The target was a carboxypeptidase-like regulatory domain-containing protein from Seamonhaeicola: MKTIKLLLLLFFVGNSYLHAQKITGKVSSSKKGLHAVKVYLKGTAKESTTDKSGLFTIENVEPGTYTIVASYDGYKNVEKEITVEGHVTIIRLVLKEDES

The starting binder was a 123-residue nanobody: QVQLVETGGGLVQAGGSLRLSCAASGSTFDILAMGWFRQAPGKEREFVATIFWGGSSTYYADSVKGRFTISRDNGKNMVYLQMHSLKPEDTAIYYCAAANSDATGREEDYDYWGQGTQVTVSS

Backbone model:
Amino acid sequence: MKTIKLLLLLFFVGNSYLHAQKITGKVSSSKKGLHAVKVYLKGTAKESTTDKSGLFTIENVEPGTYTIVASYDGYKNVEKEITVEGHVTIIRLVLKEDES
Amino acid sequence: QVQLVETGGGLVQAGGSLRLSCAASGSTFDILAMGWFRQAPGKEREFVATIFWGGSSTYYADSVKGRFTISRDNGKNMVYLQMHSLKPEDTAIYYCAAANSDATGREEDYDYWGQGTQVTVSS
Repeated sequence: MKTIKLLLLLFFVGNSYLHAQKITGKVSSSKKGLHAVKVYLKGTAKESTTDKSGLFTIENVEPGTYTIVASYDGYKNVEKEITVEGHVTIIRLVLKEDES
Repeated sequence: QVQLVETGGGLVQAGGSLRLSCAASGSTFDILAMGWFRQAPGKEREFVATIFWGGSSTYYADSVKGRFTISRDNGKNMVYLQMHSLKPEDTAIYYCAAANSDATGREEDYDYWGQGTQVTVSS
């Protein structure tokens, strides 16, 4: 009998951390918040757009490790590995202008 | 270069209320989060609450949810902890803390600390 049943058991145990969390943070460049930046968790449907001050919130995130991405016209994409666990996830993202 | 000063601690009976204040001064424009930790006699310092500095999002330890409210004063560098339904188990030194980088509720995320204010809840 193959180890497939054991892998499914380990996967099922891993899913026992299904407590929805939120990610909050700020996207900035040159010490200024950036308005209307798209912020999302790669490989998921979870996303947000920054406000006038560069602030964002992504709701209903299950605990886990994610790549958070900030995308904005005229800037290089920023990717950051984050771990959503415990009760608090507050993230700073800094973009650099895309020079041609 | 951030200085934090807590006020509002004191003696209160179980079931009572108390409001703690924290004033931040110095180079405060880079603060990402501010929060409260507490240390009971003979215990490690533990997370209580944190607020995302740029907005209104708040986070709480399970032991204080529904009883404590963290808030900030708009346009001022003040953070508050409103405590209701206090229990003897809430007796501790309460510390204000501030983070310039990512904050996950761990003590080591917070770069600046006040000297603490005592809260004593009598039964």

Residues are numbered sequentially along each chain, without an antibody numbering scheme. All structures and binding effects were computed, not measured, and may be mistaken.

The site centered on the target strands containing T24 and I90, with L55 and the loop residues H87 and V88 nearby. Binder residues L32 in CDR1, F52 and Y59 in CDR2, and A103 in CDR3 converged on target I90. The backbone of binder A103 paired with that of I90, while binder D30, N100 and D102 hydrogen-bonded to target R92. Each variant was built from and compared with the incumbent, the best design up to that point.

## Variant 1

The L32Y, A33V, G54S, A103F variant was predicted to lose much of its affinity. It could not be placed reliably on the target. Binder L32 and A103 had both rested against target I90, so aromatic rings there may have crowded the interface, although no single substitution could be blamed.

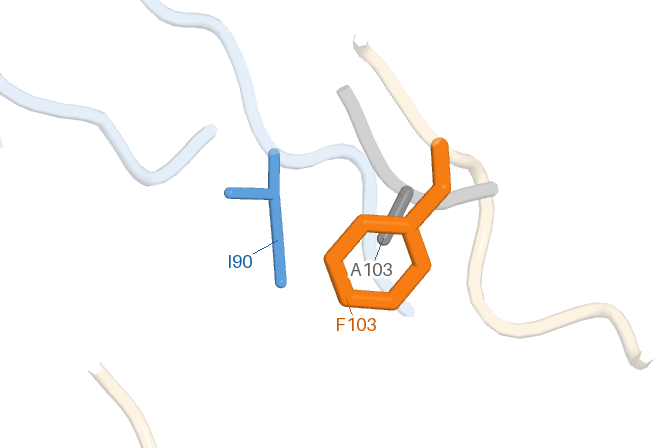
A103F beside target I90, with the old side chain in gray, the new one in orange and the target in blue. In every panel, a dashed line is a polar contact in that particular model; some don't hold up in repeat predictions, and the text doesn't count them.

## Variant 2

Modeling suggested that, upon N100L, the binder retained about the same affinity. This CDR3 position bonded to target R92 through its backbone, which leucine did as well, probably explaining the tolerance. Binder D30 also gained a salt bridge to target K31, but the starting design remained the incumbent.

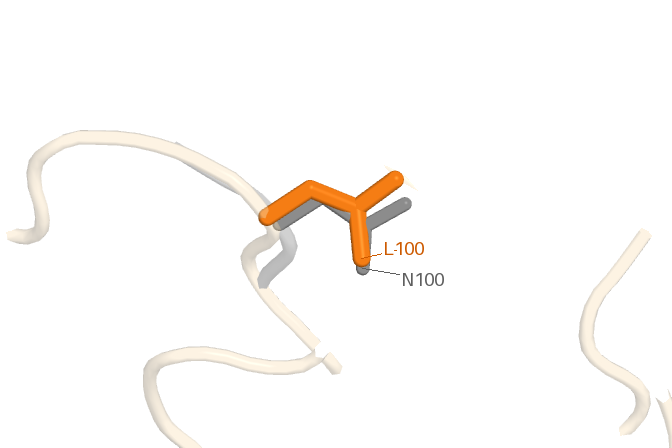
N100L, with no target residue near enough to be drawn.

## Variant 3

The next variant combined D30L, G54S, Y59S and A103F. These were predicted to hurt binding severely, and no dependable complex emerged. Binder Y59 had covered target K22, H87, V88 and I90 and hydrogen-bonded to T24 and the T89 backbone. Serine is too short to span that surface, a plausible but unisolated cause.

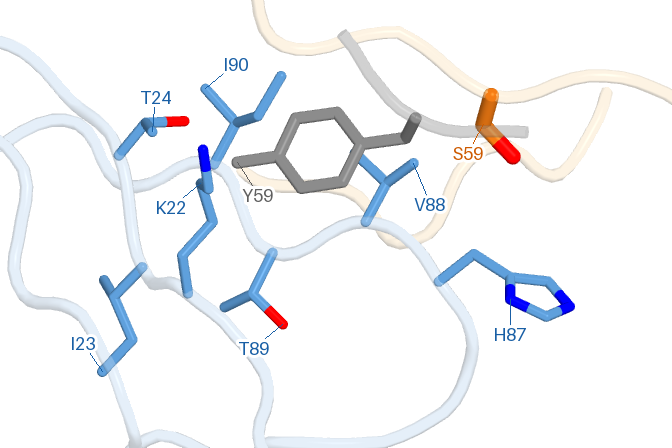
Y59S among target K22, T24 and H87 through I90.

## Variant 4

Introduced alone, T104V was a large predicted setback for binding. Binder T104, in CDR3, had only grazed target V88, yet the variant had no well-defined binding mode. The contacts did not explain this. Valine replaces threonine's hydroxyl with a methyl group, so the hydroxyl may have supported the loop's shape.

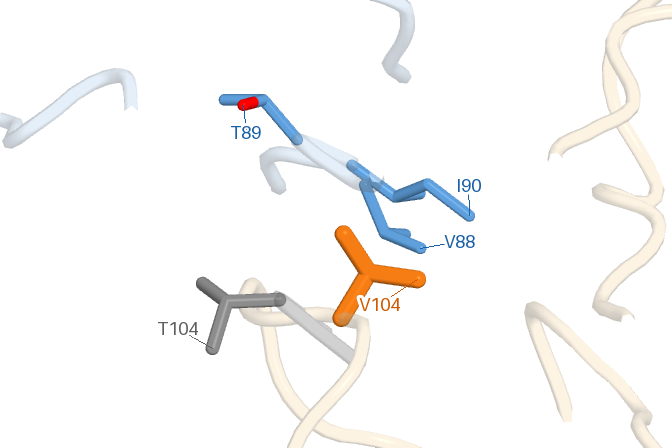
T104V overlaid on the earlier pose, near target V88, T89 and I90.

## Variant 5

The I31G, A103L, T104A, G105F variant lost predicted affinity heavily. Its position on the target was uncertain. Three substitutions fell consecutively in the CDR3 segment that ran past target V88 and I90, where added bulk or removal of the threonine could have disturbed backbone pairing.

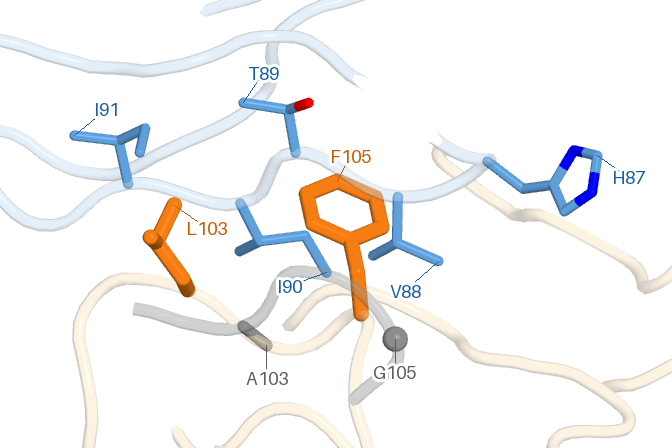
A103L and G105F overlaid on the earlier pose, beside target H87 through I91.

## Variant 6

Modeling suggested that, upon L32E, G54S, Y59Q and D102L, the binder lost much of its affinity. No reliable arrangement was found. L32E put a charge where leucine had met hydrophobic target I90, Y59Q removed a broad aromatic surface, and D102L removed the partner of target K80. Their effects could not be separated.

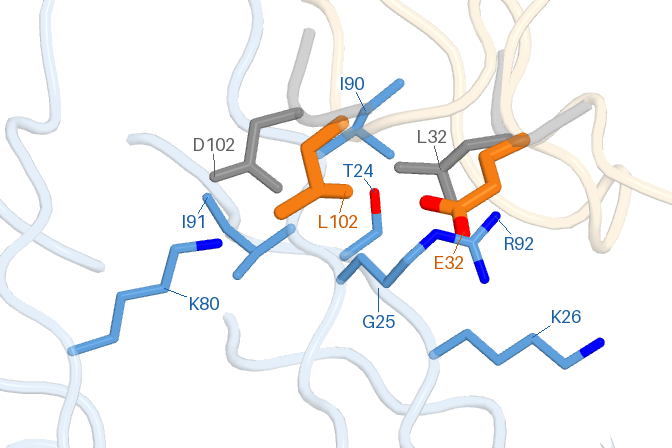
D102L and L32E overlaid on the earlier pose, with target residues including K80, I90 and R92.

## Variant 7

L32A was examined next. It was predicted to hurt binding greatly and left the bound geometry unresolved. The CDR1 leucine had lain against target I90 and R92. Alanine is also nonpolar but much shorter, which suggested that leucine's reach mattered here.

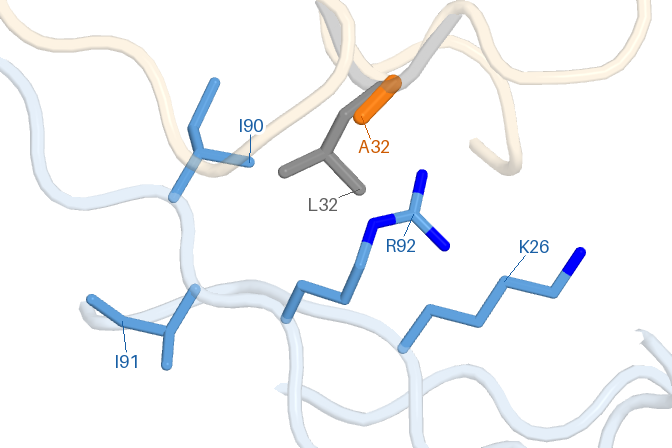
L32A overlaid on the earlier pose, near target K26, I90, I91 and R92.

## Variant 8

Introduced into the starting design, F52M was a predicted improvement for binding. Methionine kept this CDR2 position's contacts with target T24, G25, L55 and I90 and also reached K26, perhaps because a flexible chain followed the surface better than a rigid ring. Binder D30 gained a salt bridge to target K31, although that had brought no evident benefit with N100L. This variant became the incumbent.

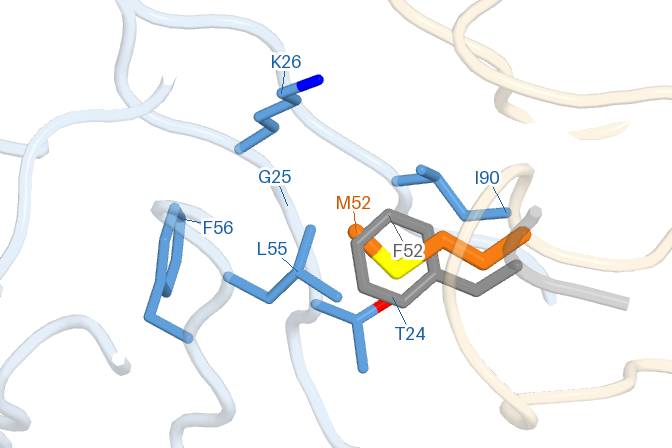
F52M with target T24, G25, K26, L55 and I90.

## Variant 9

The G55V, Y59D, N100Y, A103M variant showed a large loss of computed affinity. Binder D59 hydrogen-bonded to target H87 and still met V88, but lacked tyrosine's contacts with K22, T24 and I90. Binder position 100 also lost its bond to target R92, whereas M103 preserved the backbone pairing. The reduced coverage probably contributed to the decline.

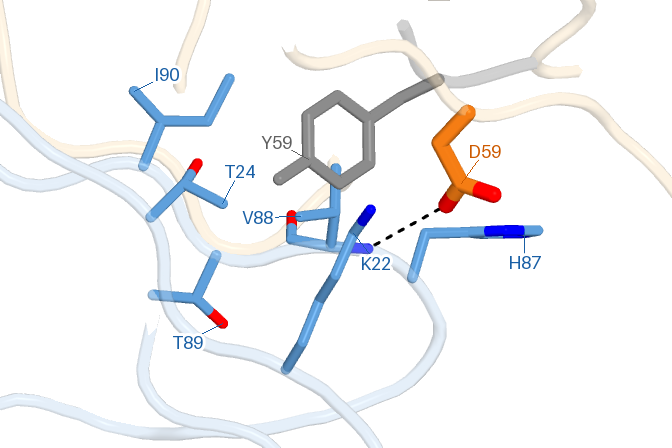
Y59D near target K22, T24, H87, V88 and I90.

## Variant 10

Modeling suggested that, upon F29T, M52Y, G54I and T104M, affinity fell sharply. The new contacts could not be assigned with confidence. Tyrosine and isoleucine may have crowded CDR2 against target G25 and L55, but the variant also replaced binder T104, which had already appeared sensitive.

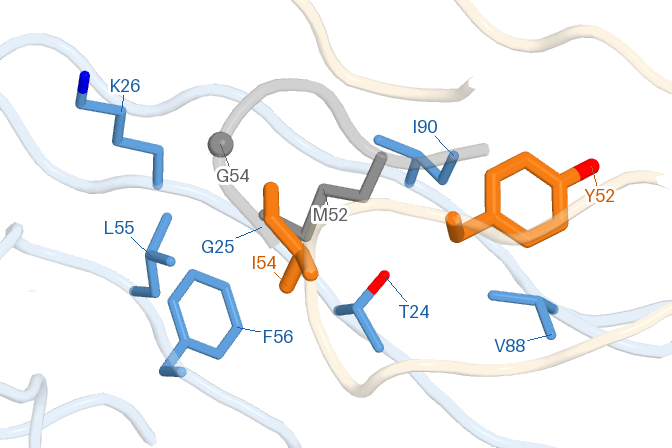
M52Y and G54I with target residues including G25, K26, L55 and I90.

## Variant 11

F29H, Y59F, N100S and G105A were tested together and were predicted to help binding. Binder F59 gave up the hydrogen bond to target T24, but its ring still covered K22, T24, H87, V88 and I90. The new methyl group of binder A105 settled against target V88, and S100 kept the backbone bond to target R92.

Binder H29 made only marginal contact with target K31, and M52 lost target K26, while binder A33 and T58 gained contacts with target I90 and K22, respectively. Better nonpolar packing may have accounted for the gain. All four substitutions passed into the new incumbent.

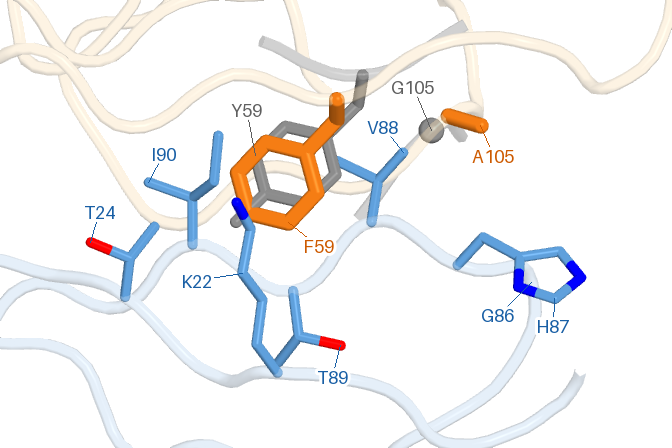
Y59F and G105A near target K22, T24, H87, V88 and I90.

## Variant 12

Introduced together, L32N, T50E, G55K and F59L were a major predicted setback. Modeling did not settle on a trustworthy complex. Polar N32 and charged E50 in the binder were probably poor partners for the hydrophobic target patch at V88 and I90, and F59L removed the ring that had covered it.

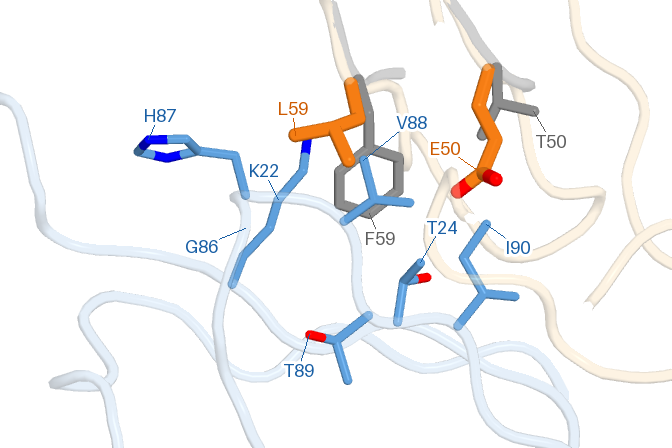
F59L and T50E overlaid on the earlier pose, near target T24, H87, V88 and I90.

## Variant 13

The H29D variant was predicted to keep roughly the incumbent's affinity. The CDR1 histidine had only brushed target K31, and aspartate formed no lasting contact despite its complementary charge. Binder A103 also lost its packing against target I90. Position 29 appeared peripheral, and the substitution was not retained.

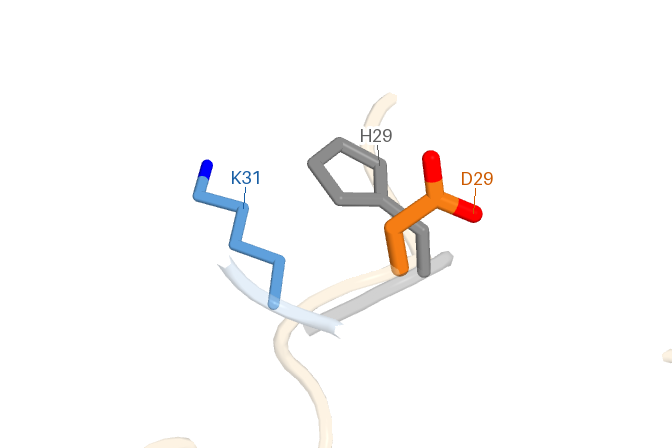
H29D beside target K31.

## Variant 14

Modeling suggested that, upon M52N, W53M, A103I and T104I, the binder lost a great deal of affinity. The backbone pairing with target I90 moved from binder position 103 to 104, and I103 now lay against target K80, I82 and I91, indicating that CDR3 had slipped along the strand. Binder N52 also lost target T24 and G25. New bonds between binder D102 and target R92 evidently did not compensate.

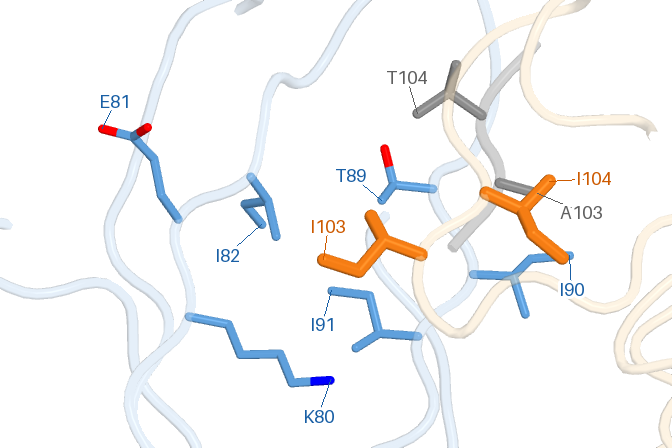
A103I and T104I near target K80, I82, I90 and I91, with the old binder overlaid on the new pose.

## Variant 15

The next substitution was T50M, which was predicted to hurt binding. The longer CDR2 side chain reached target I90, which threonine had scarcely contacted, and CDR3 gained contacts with target H87 and E85. However, binder S57, F59 and A105 lost their packing against target T24, I90 and V88, respectively. Methionine may have displaced its neighbors, and the incumbent was kept.

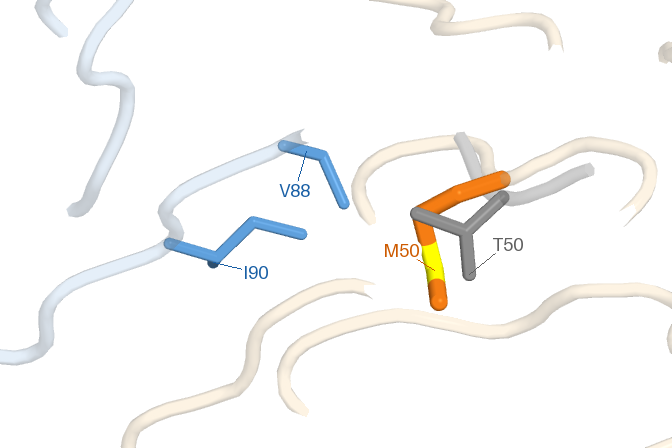
T50M beside target V88 and I90.

## Variant 16

Introduced as a set, T50M, G54A, S57T and D102R were a predicted improvement. Binder M50 now met both target V88 and I90, and A54 rested on target L55. Binder T57, offering a hydroxyl and a methyl group, hydrogen-bonded to target T24 and packed against T24 and I90.

D102R removed the salt bridge to target K80 and the bond to the R92 backbone, but binder S101 paired with that backbone instead. Binder T58 and F59 lost contact with target K22. Because T50M alone had been unfavorable, the gain appeared to require at least one of its companions. This variant became the incumbent.

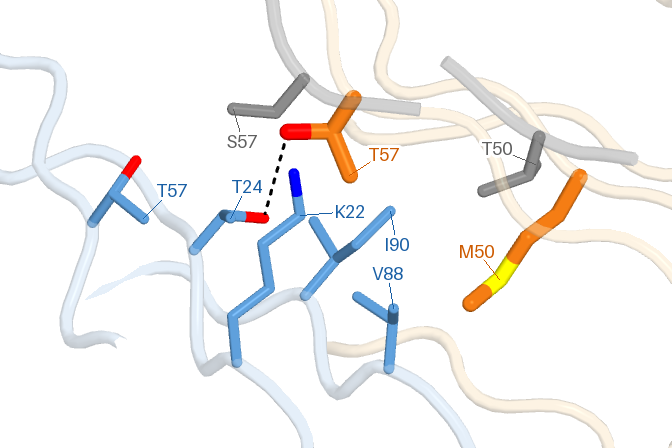
Binder S57T and T50M with target K22, T24, V88, I90 and the target's own T57.

## Variant 17

The M50Y, I51K, T104S, R106K variant was predicted to lose affinity by a wide margin. Binder Y50 added a hydrogen bond to the target V88 backbone, and K106 kept the salt bridge to target E85. However, binder S104 lacked threonine's packing against target H87 and T89, and A54 lost target L55. I51K may also have disturbed CDR2, since that position usually faces the nanobody core.

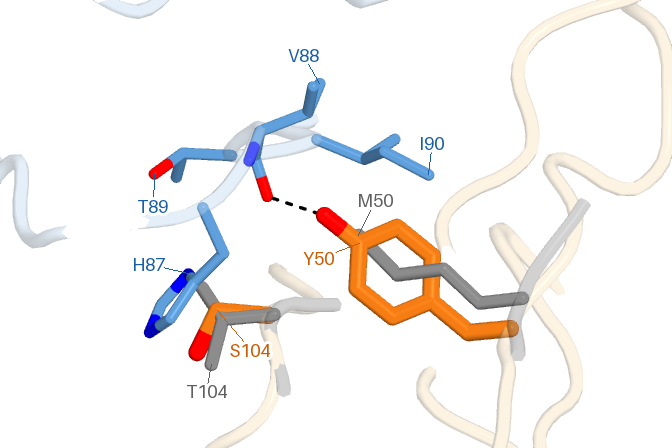
M50Y and T104S beside target H87 through I90.

## Variant 18

Modeling suggested that, upon H29S, I31L, T57I and S100A, the binder lost affinity. Without a hydroxyl, binder I57 still touched target T24 but no longer hydrogen-bonded to it, and both I57 and M50 lost target I90. These losses may have outweighed gains such as a backbone bond from binder L31 to target R92. Binder A100 kept its own bond to R92. The incumbent was unchanged.

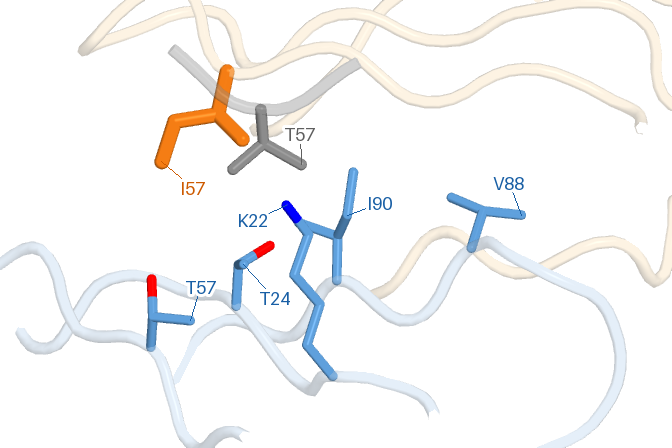
Binder T57I near target K22, T24, V88 and I90.

## The resulting design

The best design was variant 16, which carried F29H, T50M, F52M, G54A, S57T, Y59F, N100S, D102R and G105A and was predicted to bind far better than the start.

Its sequence was: QVQLVETGGGLVQAGGSLRLSCAASGSTHDILAMGWFRQAPGKEREFVAMIMWAGSTTFYADSVKGRFTISRDNGKNMVYLQMHSLKPEDTAIYYCAAASSRATAREEDYDYWGQGTQVTVSS

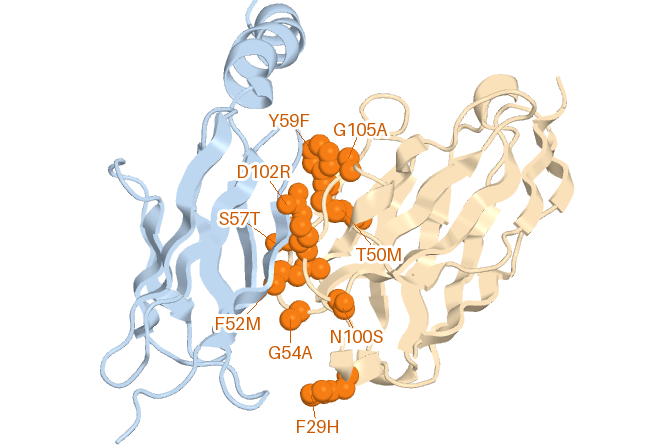
The final complex, with the target in pale blue, the binder in pale orange and side chains that differ from the start as orange spheres.

The predictions favored close nonpolar packing around target V88 and I90, bordered by hydrogen bonds. On the binder, single substitutions supported leucine over alanine at 32, methionine over phenylalanine at 52, and threonine over valine at 104. Grouped substitutions pointed less directly to an aromatic ring at 59, threonine at 57 to engage target T24, and alanine at 54 and 105. Methionine at 50 was favored only alongside other changes.

In CDR3, the favored design used the backbones of residues 100, 101 and 103 to hold target R92 and I90, with small side chains at each. Binder D30 and R106 added salt bridges to target K31 and E85, whereas the bridge to K80 appeared dispensable and binder position 29 tolerated change. The predictions argued against shortening L32 or replacing T104 and, on the evidence of combined substitutions, against enlarging A103, removing the ring at 59, or placing acidic side chains against the target's hydrophobic patch.